A phenylalanine closed the target sequence, placing a large aromatic ring at the end of a β-strand, near a short helix with exposed nonpolar side chains. This site belonged to a DUF3574 domain-containing protein from Acetobacter, and the binder was an 89-residue miniprotein.

Target sequence: MQTRSDICRALTAEPTLTITLMFGLKRPHGVDITPHEWQDFIETTITPRFPSGLSVLPVEGQWQDRVTGKIGQEPSRFVLIAAPASTPHLAQKLTDIRSSYQHRFDQQAVGVTITPSCSAF

Starting binder: SLSPAERENHAAQRQFQRDIKNAKSDEEKTRALQKLVDKIREIRRKSKLRPSQAGVIFQPHGNELTVLVVFLGKLYQFVVTFNRPLTSQ

Every structure here was predicted, and every binding outcome was inferred from those structures without measurement.

In the starting model, the binder's first strand paired with the target's final strand, while its second helix and tail lay against the target's short helix. Each candidate was made from, and compared with, the working design, meaning the best sequence up to that point.

The first candidate changed Val56 to Pro in the binder's first strand and was predicted to leave binding about the same. Like valine, proline made a backbone hydrogen bond with target Ala120, presumably through its carbonyl, since it has no amide hydrogen. It also packed against that alanine. Binder Arg44 gained contact with target Phe121 as binder Arg41 lost its hydrogen bond there.

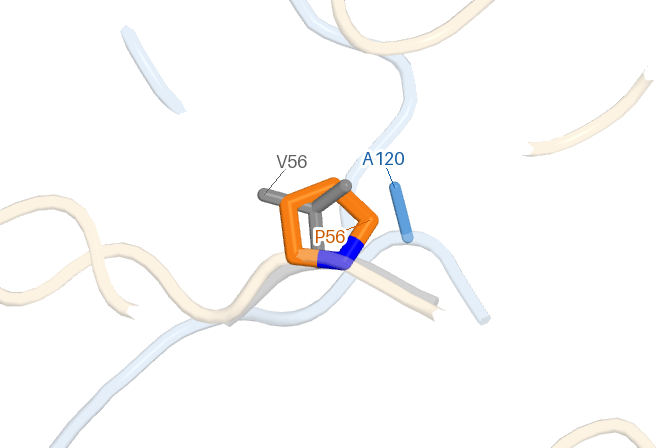
Val56 to Pro is shown beside target Ala120, with the old side chain gray, the new one orange and the target blue. The close-ups each come from a single predicted structure, whose polar contacts are dashed; the text goes by what most predictions agree on, which may be fewer bonds.

Swapping Val56 to Leu also made little difference to predicted binding. The backbone bond to target Ala120 persisted, although binder Val37 and Arg41 lost their contacts with the end of the target chain. Valine stayed.

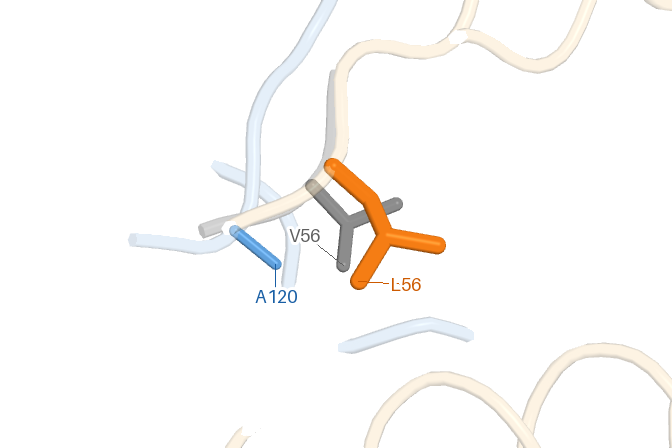
Val56 to Leu, beside target Ala120.

Changing Phe58 to Arg, on the same binder strand, was predicted to diminish binding greatly. The phenylalanine had nestled among target Leu11, Ala13 and Cys118 while pairing with the cysteine's backbone. With arginine, the binder could not be placed reliably. A charged group was probably ill suited to this nonpolar patch.

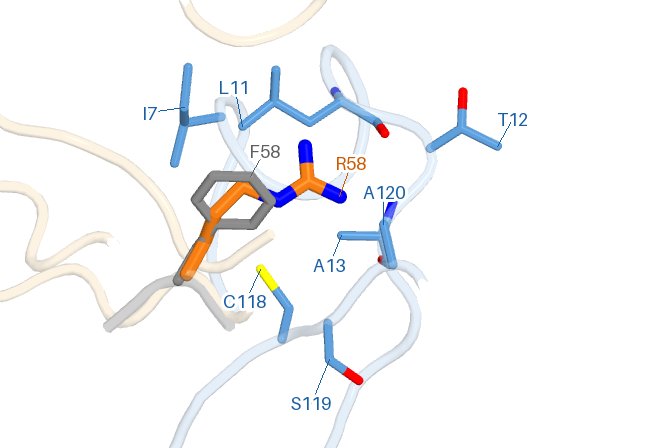
Phe58 to Arg, laid onto the earlier pose, with target residues including Leu11, Ala13 and Cys118.

A double swap, Leu33 to Val in the binder's second helix and Leu65 to Thr in its second strand, was predicted to diminish binding. Valine still reached target Leu11, but threonine lost leucine's contact with target Ile7, from which binder Thr30 also withdrew. Thinner nonpolar cover over the target helix was a plausible cause, though neither swap was tested alone.

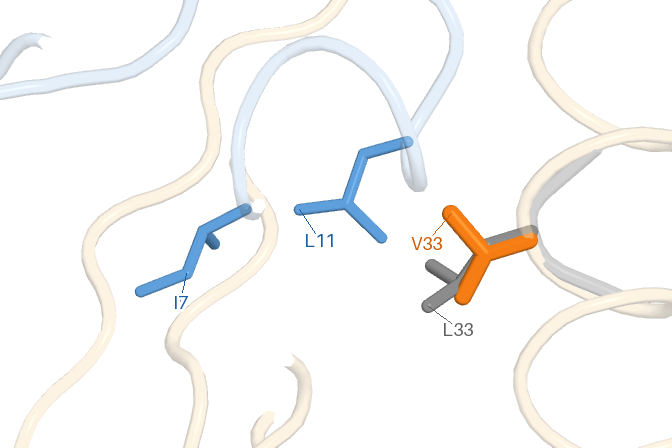
Leu33 to Val, near target Ile7 and Leu11.

Combining Ala54 to Val with Phe58 to Leu, both in the binder's first strand, was predicted to diminish binding sharply. Position 54 only grazed target Phe121 in either form. Leucine kept the backbone pairing and the packing on target Leu11 and Cys118 but fell short of Ala13, and the binder's second helix lost contacts too. Leucine may have underfilled the space left by the ring, although the valine could have shared the blame.

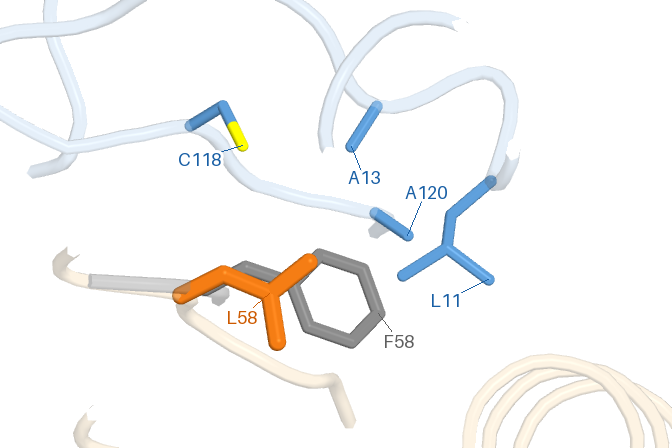
Phe58 to Leu, among target Leu11, Ala13, Cys118 and Ala120.

In the binder's third strand, Leu75 to Phe left predicted binding essentially unchanged. Leucine had rested on target Leu57 and Leu80, whereas the ring met only Leu57. The starting sequence remained the working design.

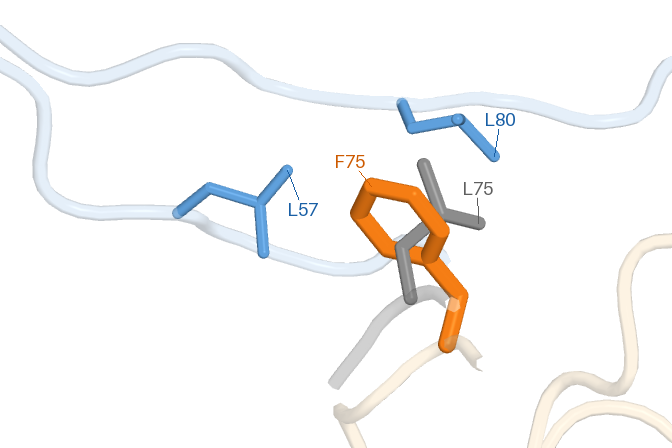
Leu75 to Phe, with target Leu57 and Leu80.

In the binder's tail, Leu86 to Phe was predicted to boost binding. Leucine had touched target Ile7 and made a hydrogen bond from its backbone to target Ser5. Phenylalanine gave up that bond but lay against both Gln2 and Ile7 of the target, suggesting that a broad ring covered this stretch better. Binder Arg41 also shifted its hydrogen bond from target Phe121 to the backbone of target Thr12. This candidate became the working design.

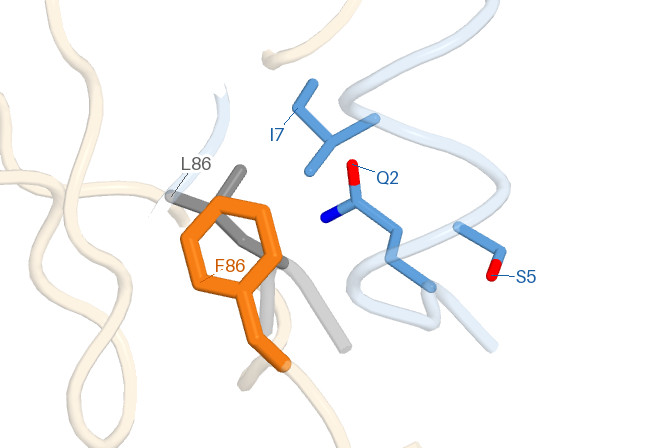
Leu86 to Phe, with target Gln2, Ser5 and Ile7.

Farther along the tail, Ser88 to Arg had no appreciable effect on predicted binding and was set aside. Serine had no consistent partner, and arginine merely brushed target Thr3.

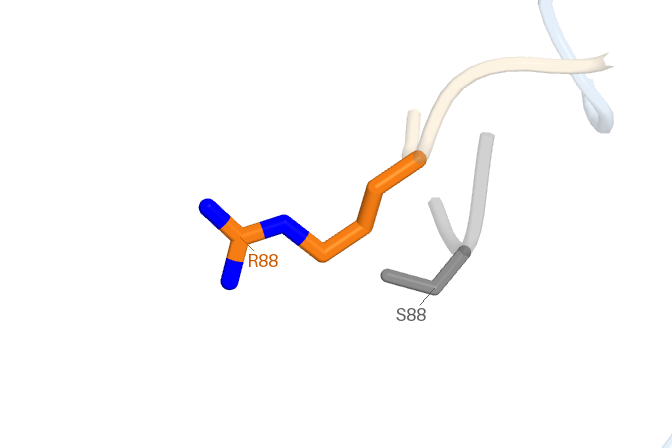
Ser88 to Arg, with no target residue close enough to draw.

Exchanging Lys74 to Arg in the binder's third strand was predicted to leave binding much as it was. Both side chains carried a positive charge and only skimmed target Leu57. Lysine was retained.

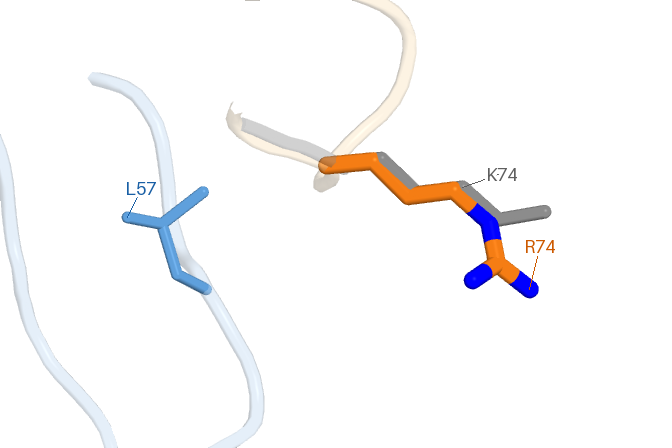
Lys74 to Arg, near target Leu57.

The swap of binder Val56 to Met was predicted to boost binding. Methionine kept the backbone bond with target Ala120 and added no contact of its own. Nearby, binder Phe58 regained target Ala13, and the second helix traded packing on target Ala120 for packing on Thr12. These shifts did not clearly explain why methionine helped when proline and leucine, tried on the starting sequence, had not. Met56 joined Phe86 in the working design.

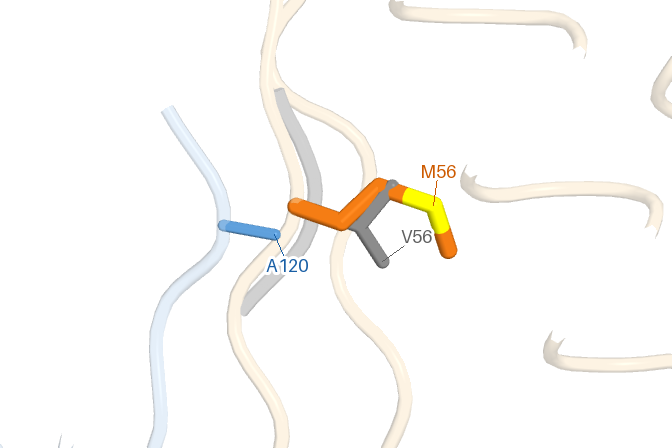
Val56 to Met, beside target Ala120.

The next candidate paired Gly55 to Tyr in the binder's first strand with Thr87 to Leu in its tail, and was predicted to boost binding. Where glycine had hardly met the target, tyrosine lay against target Ala82 and Phe121. Leucine preserved threonine's backbone bonds with target Gln2 and Arg4 and added packing on target Met1. Both swaps plausibly buried more nonpolar surface, so neither could take sole credit. Both were carried forward.

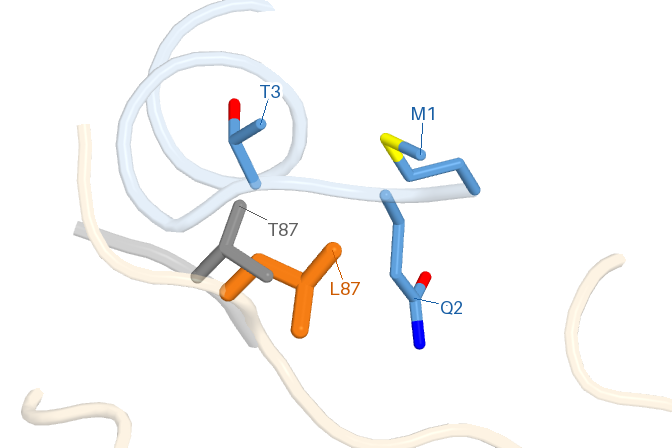
Thr87 to Leu, with target Met1, Gln2 and Thr3.

On this working design, Ser88 to Arg left predicted binding about level. Serine had sat at the fringe of target Thr3 and Arg4, and arginine brought a like charge close to the latter. Any repulsion seemed to matter little, and the swap was not kept.

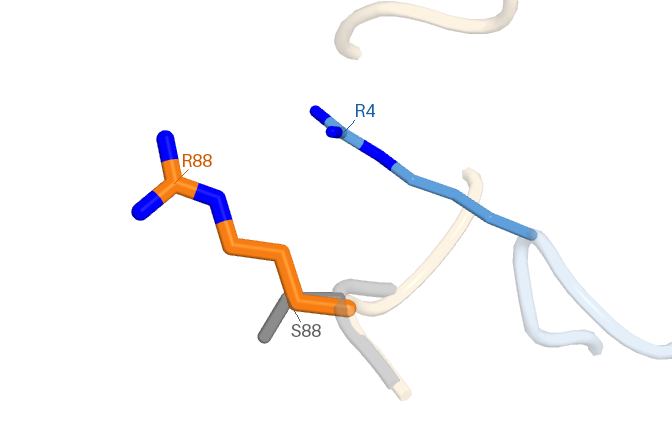
Ser88 to Arg, near target Arg4.

Changing binder Leu87 to Ile was predicted neither to boost nor to diminish binding noticeably. Isoleucine retained the backbone bonds and the contact with target Met1, and also reached target Thr3. Either isomer apparently served, and leucine stayed.

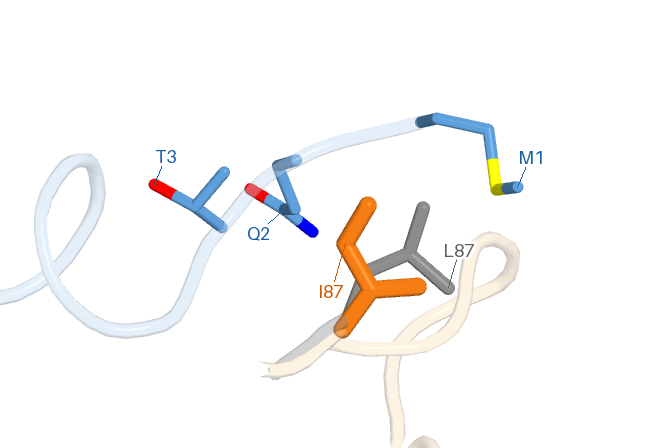
Leu87 to Ile, with target Met1, Gln2 and Thr3.

In the binder's second strand, Leu65 to Phe was predicted to diminish binding. Leucine by now made only glancing contact with target Ile7 and Leu11, whereas the ring pressed against both. The added contact did not explain the loss, although a bulky ring might have crowded its neighbors.

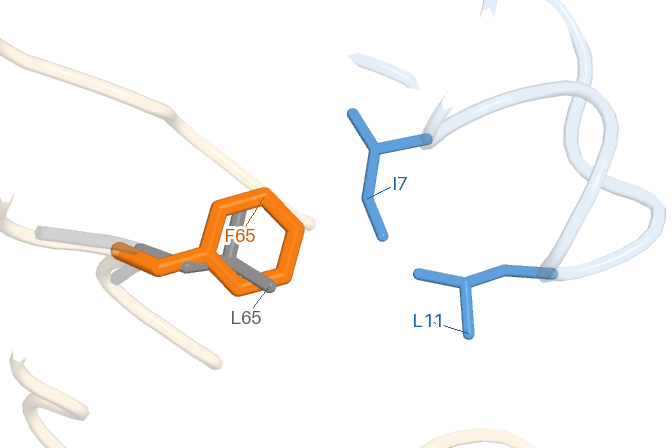
Leu65 to Phe, with target Ile7 and Leu11.

Together, Pro60 to Asp in the binder's first strand and Pro85 to His in its tail were predicted to diminish binding. Aspartate replaced proline's packing on target Arg4 with a salt bridge, while position 85 remained on the margin near target Gln2. Proline restricts the backbone, so added flexibility at either position may have outweighed the new charge pair.

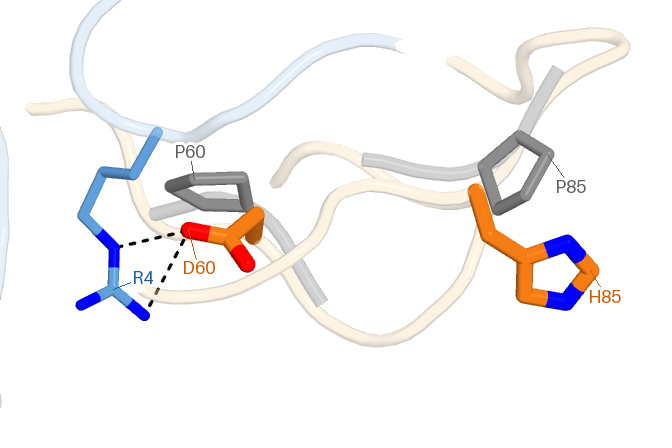
Pro60 to Asp and Pro85 to His, with target Arg4.

A candidate carrying Gln59 to Leu in the first strand and Phe86 to Tyr in the tail was predicted to diminish binding severely. Leucine still lay on target Thr115 and Ser117 but could not make glutamine's hydrogen bond to the serine. Tyrosine kept the ring's contacts with target Gln2 and Ile7, yet binder Leu87 lost its backbone bonds to target Gln2 and Arg4. The missing polar contact, the loosened tail or both could have been responsible.

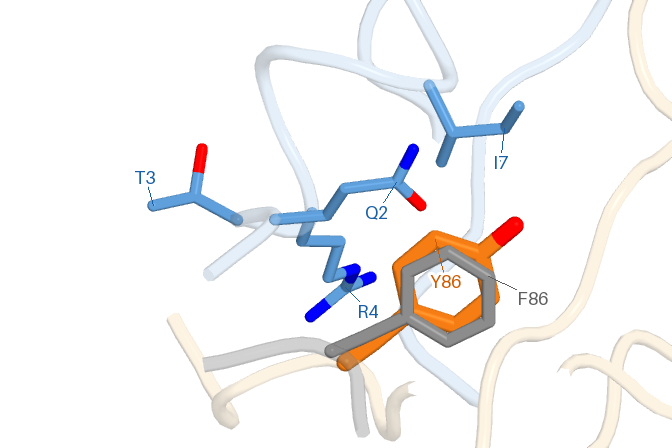
Phe86 to Tyr, with target Gln2, Thr3, Arg4 and Ile7.

Swapping binder Phe58 to Gln was predicted to diminish binding by a wide margin. The packing on target Leu11, Ala13 and Cys118 vanished, along with the backbone pairing to the cysteine. In the altered pose, glutamine hovered near target Thr18 and Thr115 through Ser117. As with arginine, a polar side chain appeared unable to stand in for the ring.

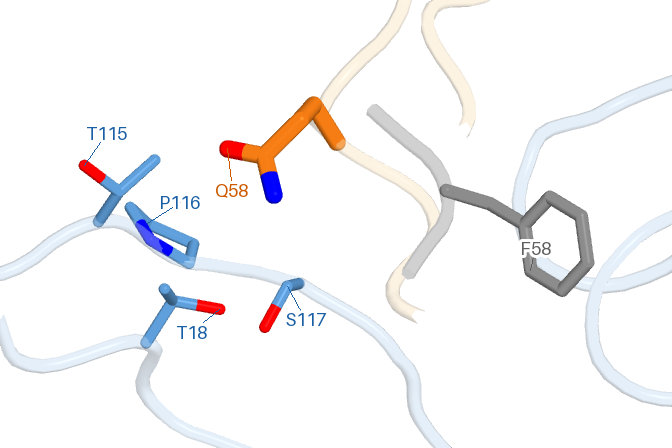
Phe58 to Gln, with the old binder laid onto the new pose, near target Thr18, Thr115, Pro116 and Ser117.

In the binder's second helix, Gln34 to Val scarcely altered predicted binding. Glutamine's hydrogen bond to the backbone of target Ala10 was lost, and valine made only faint contact there. The bond therefore seemed dispensable, though the working design kept it.

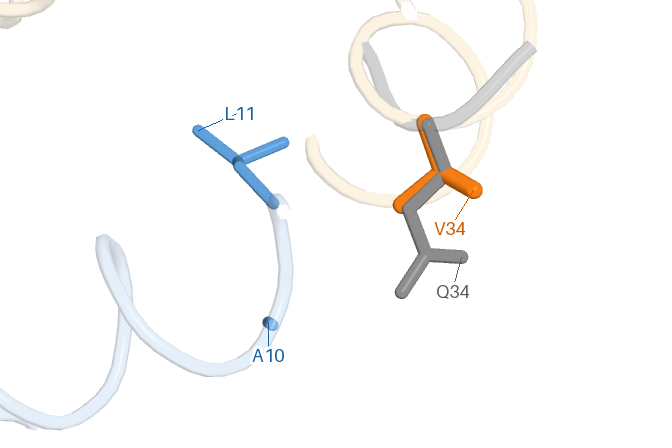
Gln34 to Val, near target Ala10 and Leu11.

Changing Ile57 to Lys in the binder's first strand was predicted to diminish binding greatly. Isoleucine had only lightly touched target Thr18 and Ser117 through Ser119. Lysine packed against that threonine, but binder Tyr55 lost target Ala82, and binder Gln59 lost its hydrogen bond to target Ser117. A long, charged side chain between these neighbors probably disturbed both.

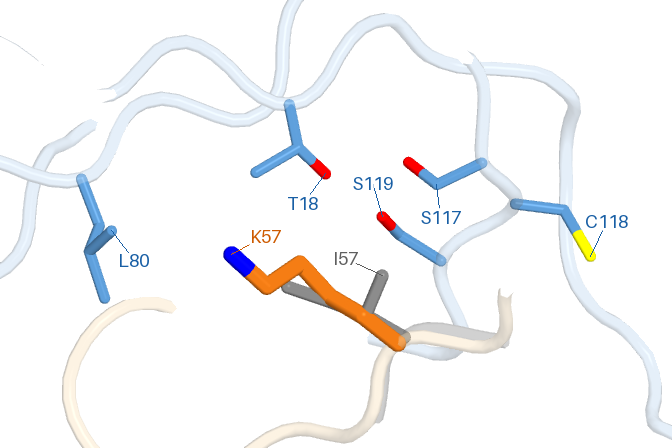
Ile57 to Lys, with target Thr18, Leu80, Ser117, Cys118 and Ser119.

The best design overall thus carried Gly55 to Tyr, Val56 to Met, Leu86 to Phe and Thr87 to Leu. Together these swaps were predicted to boost binding greatly over the start, and the interface was modelled with confidence.

Final binder: SLSPAERENHAAQRQFQRDIKNAKSDEEKTRALQKLVDKIREIRRKSKLRPSQAYMIFQPHGNELTVLVVFLGKLYQFVVTFNRPFLSQ

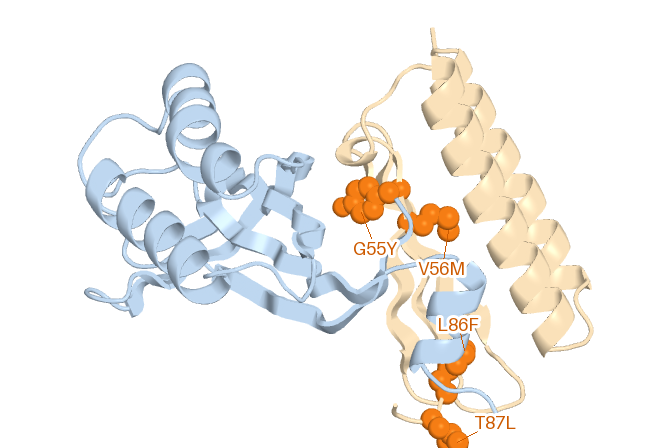
The whole final complex, with the target pale blue, the binder pale orange and the side chains that differ from the start as orange spheres.

The predictions favored a binder strand that paired with target Cys118 and Ala120 and set a phenylalanine, at position 58, among target Leu11, Ala13 and Cys118. Along that strand they preferred methionine at 56 and nonpolar isoleucine over lysine at 57. In the tail they favored phenylalanine at 86, against target Gln2 and Ile7. Paired swaps gave less direct support for tyrosine at binder position 55, against target Phe121, for a hydrogen-bonding glutamine at 59, and for an aliphatic residue at 87 that covered target Met1 while keeping the tail's backbone bonds.

The predictions disfavored polar or charged replacements at binder position 58, lysine at 57 and an aromatic ring at 65. They also went against trimming the leucines at 33 and 65 together, or removing the prolines at 60 and 85 together. Arginine at the peripheral positions 74 and 88 offered no predicted gain. Overall, the models favored well-fitted nonpolar side chains arranged around intact backbone pairing with both ends of the target chain.